Edits to a minibinder against glycine cleavage system H protein

The target was bacterial glycine cleavage system H protein.

Target sequence: MDPAQLKYSASHEWVAVEGETATLGISAFAVKQLTDLVYIELPAVGTQIKTGEPFGEVESVKAVSDLYAPVDGEVLEVNESLQDNLGVLSDDSFGEGWMLKIKLQDPSQVDSLMGQEAYKQHCATG

Starting binder sequence: GMSRKNQREYRRLDRKLKKVVREQRRLRREARRAGGPSRKIRKKLEKAMIREKAYLNQMRELEAQ

Structure prediction before any mutation:
């Protein structure tokens, strides 16, 4: 996926919109901050996720970090292979590192997320 | 005494610790039935043991604050 075409939350989740569905993951910036990932916990298909609430977790040797829903939706698909190959989160954060595919509850919610340039500014200012 | 945030995090880590210990027991039982651990089971056990150590270390750090 092209990072320039994605939307981003302040907590570093990215959103790729395709009609009424979206794909979610975390940015390369977020993965760099986490270091030494050892586990990921993602919701089951059919789970309702709600903007600003945790949908899952990533674990490093130092911390358990929440993954926050950038928009409302229903989980359609989960990347089950991530548990066996967490390296793709750093190697292909915006492609094979995808986490969820969801049905959007309200596609207009995506309009309040950051584009790439705003997100780069967010990362630069801390 | 821990803060309320640290108590909440400690309980979260404790739940994860119990879950990963149960997973290790399940994997060791599976290995015994198979006549020894496969490479796949050994890798899963290795990862579970790393997680267990990480949770214990994090819990100790919360207690020291």
């Amino acid at each position: 996926m092209d990072p320039a075409q994605l939307k981003y939350s302040a907590s570093h989740e990215w959103v790729a919109v395709e009609g009424e569905t979206a794909t979610l993951g975390i940015s390369a910036f977020a993965v760099k901050q986490l270091t030494d990932l050892v586990y990921i916990e993602l919701p089951a298909v059919g789970t309702q996720i709600k903007t600003g609430e945790p949908f899952g977790e990533v674990e490093s040797v130092k911390a358990v970090s929440d993954l926050y829903a950038p928009v409302d939706g229903e989980v359609l698909e989960v990347n089950e292979s991530l548990q066996d190959n967490l390296g793709v989160l750093s190697d292909d954060s915006f492609g094979e590192g995808w986490m969820l595919k969801i049905k959007l509850q309200d596609p207009s919610q995506v309009d309040s997320l950051m584009g790439q340039e705003a997100y780069k500014q967010h990362c630069a200012t801390g | 005494g821990m803060s309320r945030k640290n108590q909440r995090e400690y309980r979260r880590l404790d739940r994860k610790l119990k879950k990963v210990v149960r997973e290790q027991r399940r994997l060791r039982r599976e290995a015994r039935r198979a006549g020894g651990p496969s490479r796949k089971i050994r890798k899963k056990l290795e990862k579970a043991m790393i997680r267990e150590k990480a949770y214990l270390n994090q819990m100790r750090e919360l207690e020291a604050q």

All structures and outcomes here were computed, with predictions rather than assays deciding each verdict.

The first candidate carried R12K in helix 1 and K47N in helix 2, and its predicted effect was negative. Binder Arg12 had formed salt bridges with target Glu57 and Asp66 and rested against Val64, while binder Lys47 only grazed target Gln83 and Asp84. No reliable pose emerged. Lysine may span two carboxylates less well than arginine, but the edits were not separated.

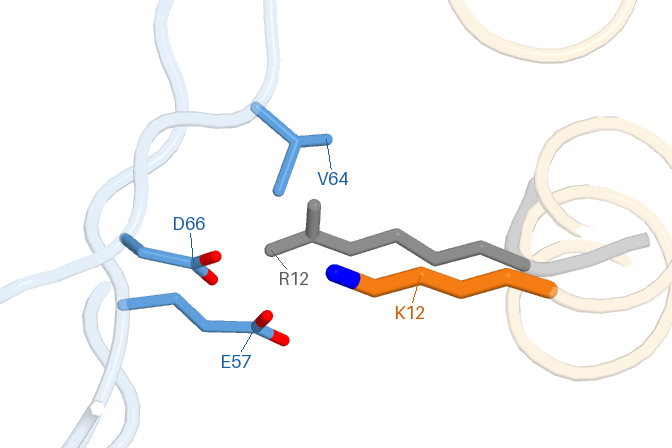
R12K near target Glu57, Val64 and Asp66, with the old side chain gray, the new one orange and target residues blue. Throughout, dashed lines are the polar contacts of just the one model drawn; the text follows the consensus of the predictions, so the two can differ.

K16S, R51K and A54G together made the modelled interaction much weaker. Binder Lys16 had paired with target Glu41, Glu57 and Glu59. Binder Arg51 had bridged to target Glu59 and lain against Val38 and Tyr39, and binder Ala54 had met target Val61. The new pose was uncertain, though serine could not have supplied the charge that suited the acidic cluster.

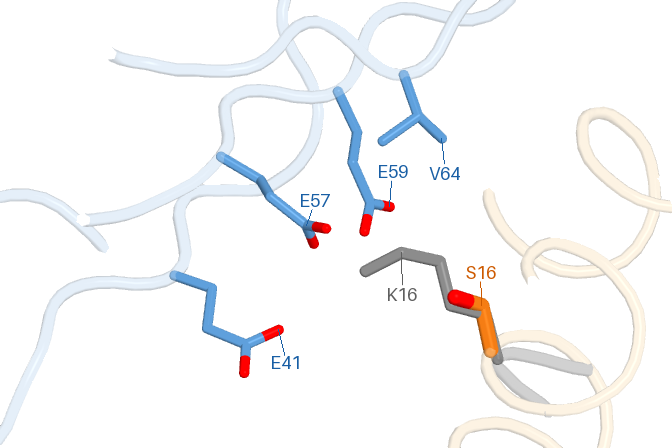
K16S overlaid on the parent pose, with target Glu41, Glu57, Glu59 and Val64.

The candidate with R12I, R51K and Q58M greatly underperformed in silico and could not be placed with confidence. Isoleucine removed the charge behind binder Arg12's salt bridges, a plausible cost. However, binder Arg51 changed too, as did Gln58, which had leaned on target Lys62 and Ala63.

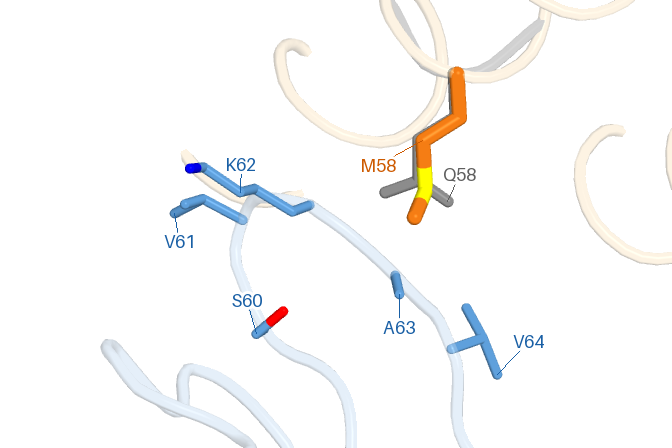
Q58M overlaid on the parent pose, with target Ser60 through Val64.

K47N alone left the modelled interaction about the same. Binder Asn47 traded lysine's glancing contact with target Gln83 and Asp84 for a hydrogen bond to the backbone of target Val38, while binder Gln58 lost its packing against target Ala63. Gain and loss may have cancelled, and the edit was not kept. This pointed to R12K as the likelier liability in the first candidate.

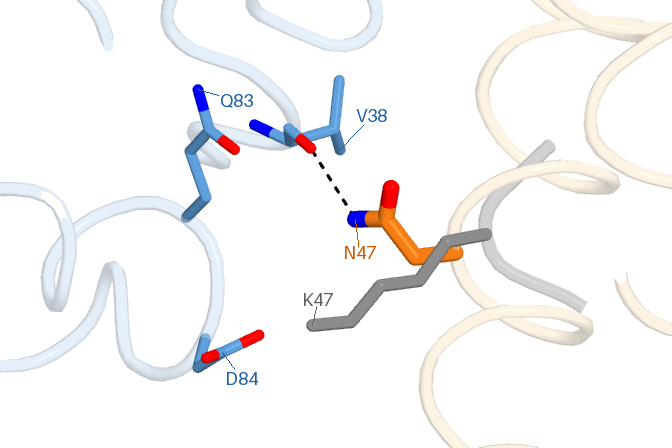
K47N with target Val38, Gln83 and Asp84.

A54Q, Y55I and Q58L, all in helix 2, had a strongly negative predicted effect. Binder Tyr55 had both packed against and hydrogen-bonded to target Glu59. Isoleucine lacks that hydroxyl, and glutamine might have crowded target Val61, but without a dependable pose both explanations were conjecture.

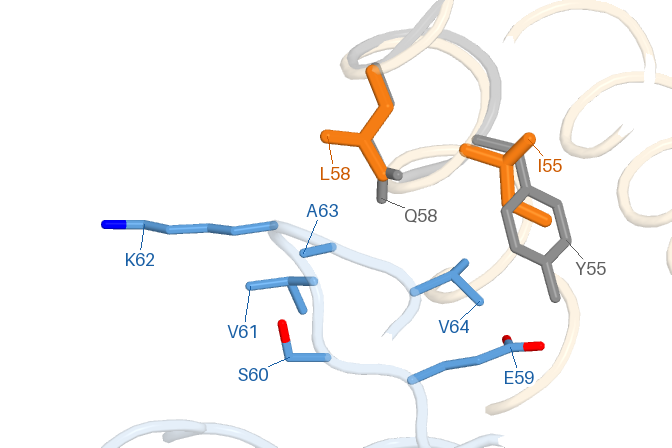
Q58L and Y55I overlaid on the parent pose, with target Glu59 through Val64.

Combining R12A, I50K and A54T was expected to hurt greatly. Alanine could not reproduce binder Arg12's salt bridges. Lysine added charge where binder Ile50 had brushed target Val38 and Val61, and threonine added bulk beside the latter valine. The binder's placement was unresolved, as was each edit's share of the loss.

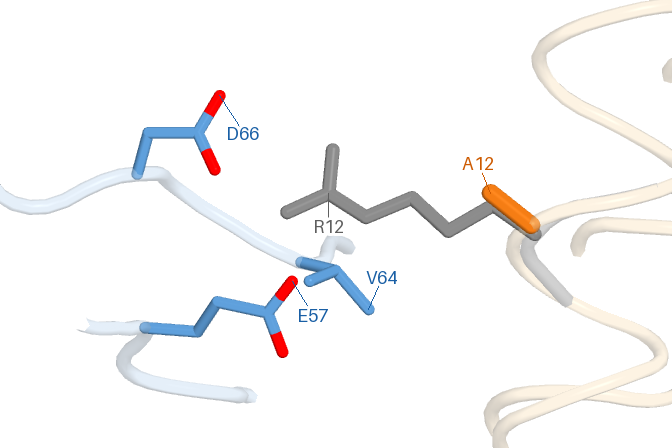
R12A overlaid on the parent pose, with target Glu57, Val64 and Asp66.

With Q58K alone, the modelled interaction became much weaker. Neutral binder Gln58 had lain against target Lys62 and Ala63, whereas the lysine variant had no trustworthy pose. Repulsion from target Lys62 was a reasonable inference, suggesting that positive charge did not suit this loop despite the acids nearby.

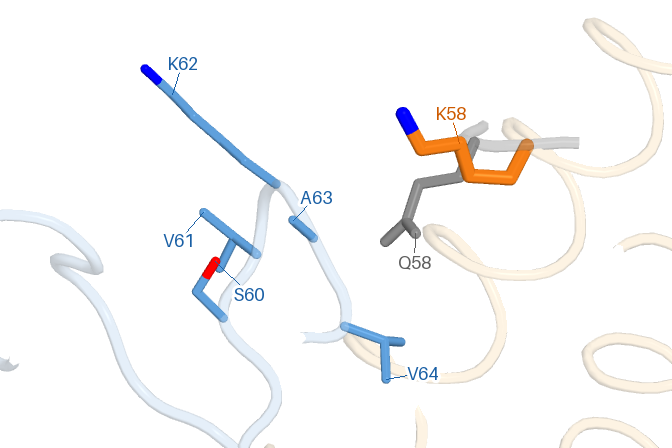
Q58K with target Ser60 through Val64.

The candidate bearing R51S, A54L and Q58E was expected to be a much weaker binder, and its contacts could not be established. Serine lacked the reach and charge that binder Arg51 had offered target Val38, Tyr39 and Glu59, and leucine may have been too large beside target Val61. The effect of glutamate near target Lys62 could not be disentangled from these.

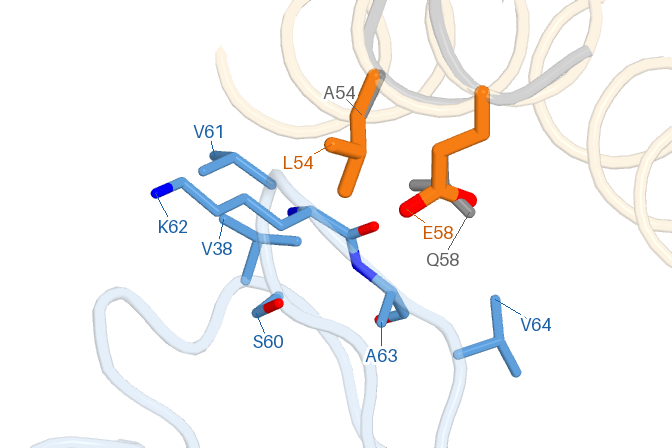
Q58E and A54L overlaid on the parent pose, with target Val38 and Ser60 through Val64.

K19R with Q58M outperformed the parent sequence in silico. In helix 1, binder Lys19 had lacked a steady partner, but Arg19 formed a salt bridge with target Glu41. Binder Met58 kept glutamine's packing against target Lys62 and Ala63, while binder Arg51 lost its packing against target Val38. The added ion pair, a more hydrophobic loop contact or both could have been responsible. Both edits were carried forward.

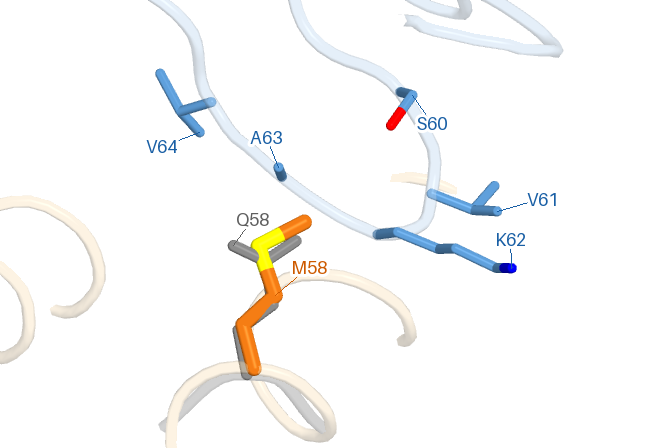
Q58M with target Ser60 through Val64.

On this new parent sequence, R19K and R51K had a large negative predicted effect. Binder Arg19 had paired with target Glu41, and binder Arg51 had engaged target Tyr39 and Glu59. The lysines preserved charge but gave no reliable pose, suggesting that arginine's length or flat guanidinium group mattered at one or both sites.

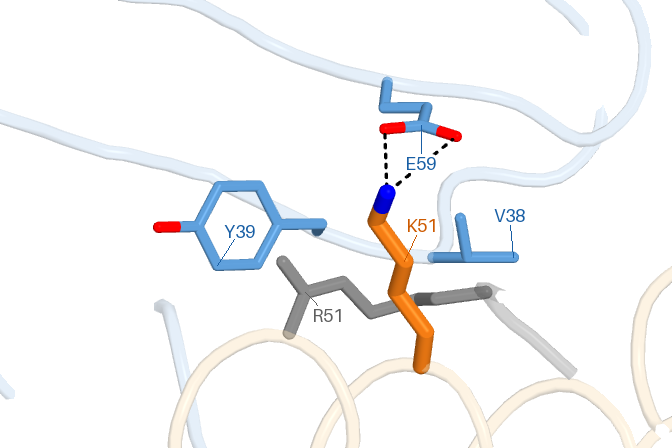
R51K with target Val38, Tyr39 and Glu59.

K16R and Y55F were together expected to hurt severely. Binder Lys16 had fitted among target Glu41, Glu57 and Glu59, where arginine's broader head might fit poorly. Phenylalanine removed the hydroxyl available to bond with target Glu59. Either could have mattered, and the predicted complex was too uncertain to distinguish them.

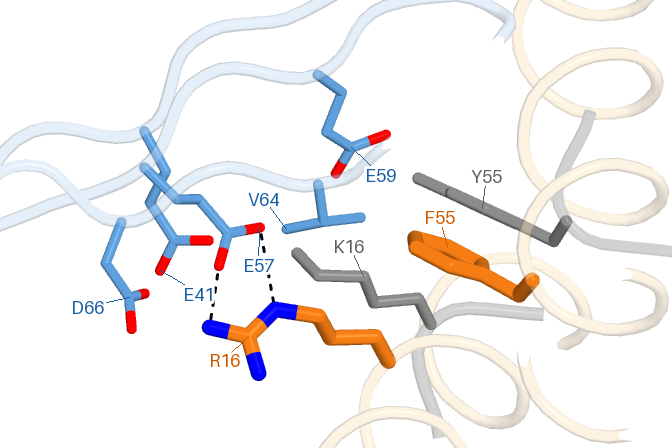
K16R and Y55F with target Glu41, Glu57, Glu59, Val64 and Asp66.

Pairing R19F with A54G weakened the modelled interaction sharply and left the pose undetermined. Phenylalanine could not maintain binder Arg19's salt bridge to target Glu41. Glycine removed the methyl group that had met target Val61 and may also have loosened helix 2.

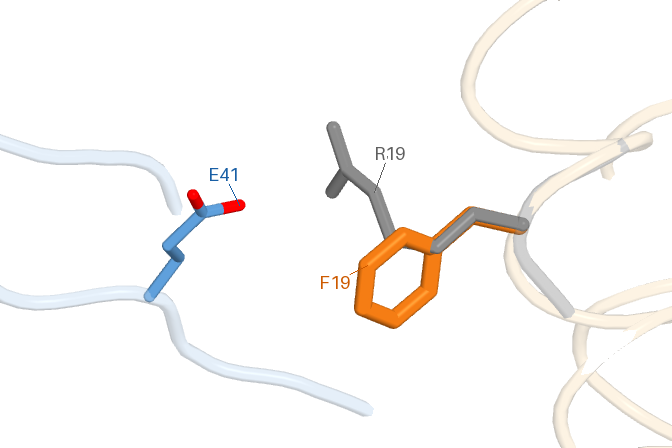
R19F overlaid on the parent pose, with target Glu41.

For E9M in helix 1 with K43A and E46D in helix 2, the predicted effect was positive. Binder Met9, like Glu9, only skimmed target Val64, and binder positions 43 and 46 had no steady target contact before or after. Binder Arg12 also stopped packing against target Val64. The contacts did not explain the gain, but all three edits entered the parent sequence.

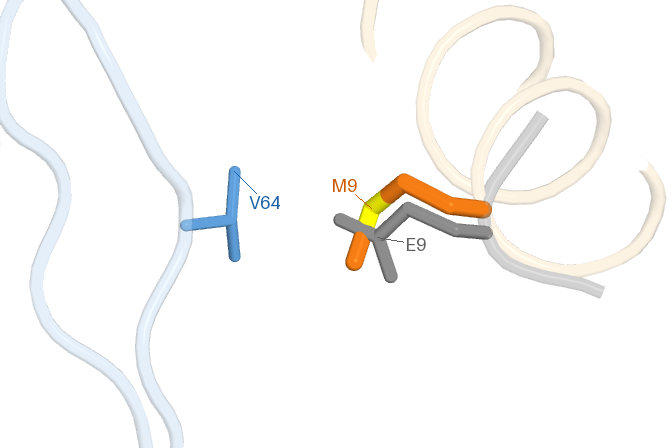
E9M with target Val64.

K47N was then made on this background and was expected to help. Binder Asn47 again replaced a faint contact with target Gln83 and Asp84 by a hydrogen bond to the target Val38 backbone, an interaction suited to its short amide. Binder Arg51 regained packing against target Val38 but lost its salt bridge to target Glu59. The edit was kept, and its earlier neutral result suggested that the benefit depended on the surrounding sequence.

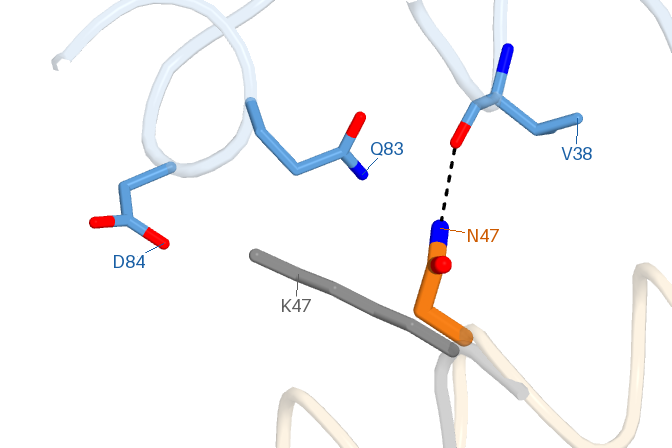
K47N beside target Val38, Gln83 and Asp84.

The M58V candidate underperformed in silico by a wide margin. In the parent sequence, binder Met58 lay across target Val61, Lys62 and Ala63, whereas valine reached only Lys62. A short, branched side chain apparently could not cover the loop as flexible methionine did, so hydrophobicity alone seemed insufficient.

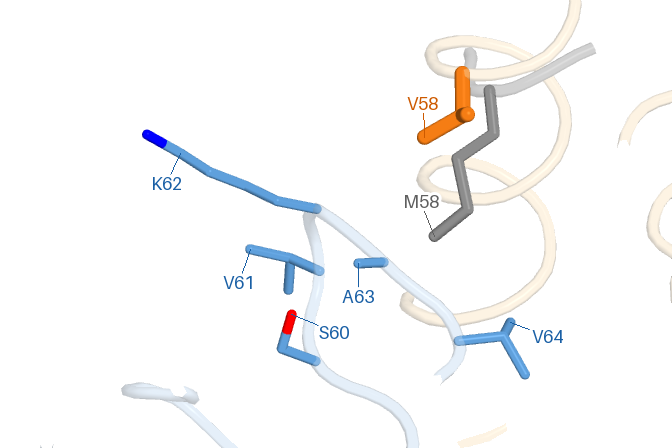
M58V with target Ser60 through Val64.

The predicted effect of D46E was neutral. Neither acid at this helix 2 position made steady contact with the target, consistent with its length mattering little. The parent sequence retained Asp46.

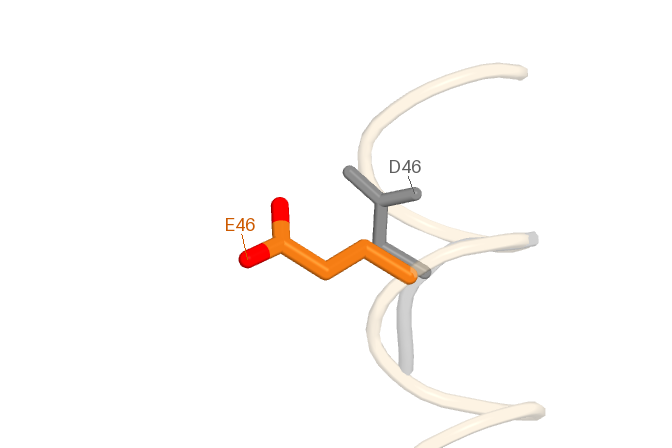
D46E, with no target residue close enough to be drawn.

With K16R, I41T and N47R, the candidate was expected to be a far weaker binder, and it yielded no credible pose. The arginines may have disrupted binder Lys16's fit among the target glutamates and binder Asn47's bond to the target Val38 backbone. Binder Ile41 in helix 2 had no steady target contact, though replacing it could have affected the fold.

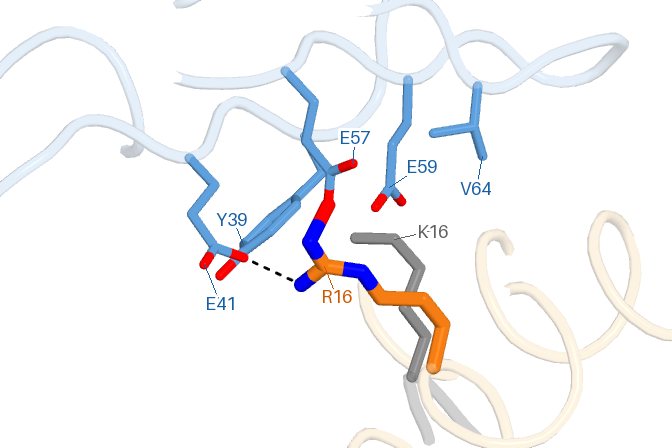
K16R with target Tyr39, Glu41, Glu57, Glu59 and Val64.

The best design overall carried E9M, K19R, K43A, E46D, K47N and Q58M. It far outperformed the start in silico and had a confidently predicted interface.

Final binder sequence: GMSRKNQRMYRRLDRKLKRVVREQRRLRREARRAGGPSRKIRAKLDNAMIREKAYLNMMRELEAQ

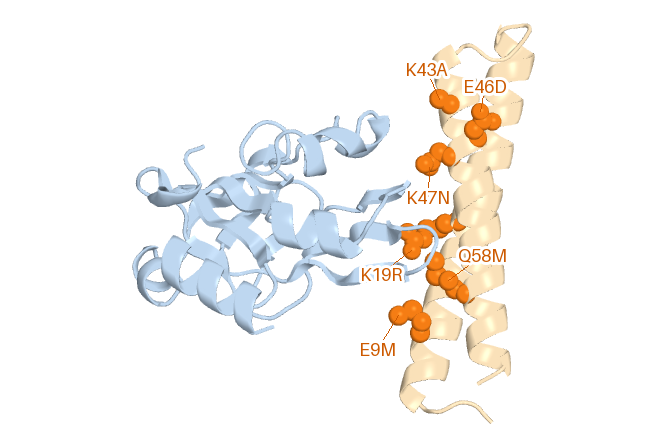
The whole final complex, with the target pale blue, the binder pale orange and side chains that differ from the start as orange spheres.

The predictions favored positive side chains on binder helix 1 facing the target's acids: Arg12 for target Glu57 and Asp66, Lys16 for target Glu41, Glu57 and Glu59, and Arg19 for target Glu41. On binder helix 2, they favored a short amide at 47 for the target Val38 backbone, at least in the later background, and long, uncharged Met58 across target Val61 to Ala63. The favored interface also retained binder Arg51 against target Val38 and Tyr39, small Ala54 against target Val61, and Tyr55 hydrogen-bonded to target Glu59.

The predictions most directly disfavored lysine or valine at binder position 58. Candidates that removed the helix 1 positive charges, resized Ala54, replaced Tyr55, or exchanged lysine and arginine away from the residues above also fared poorly, although that evidence came from combined edits. Side-chain shape and reach appeared to matter alongside charge.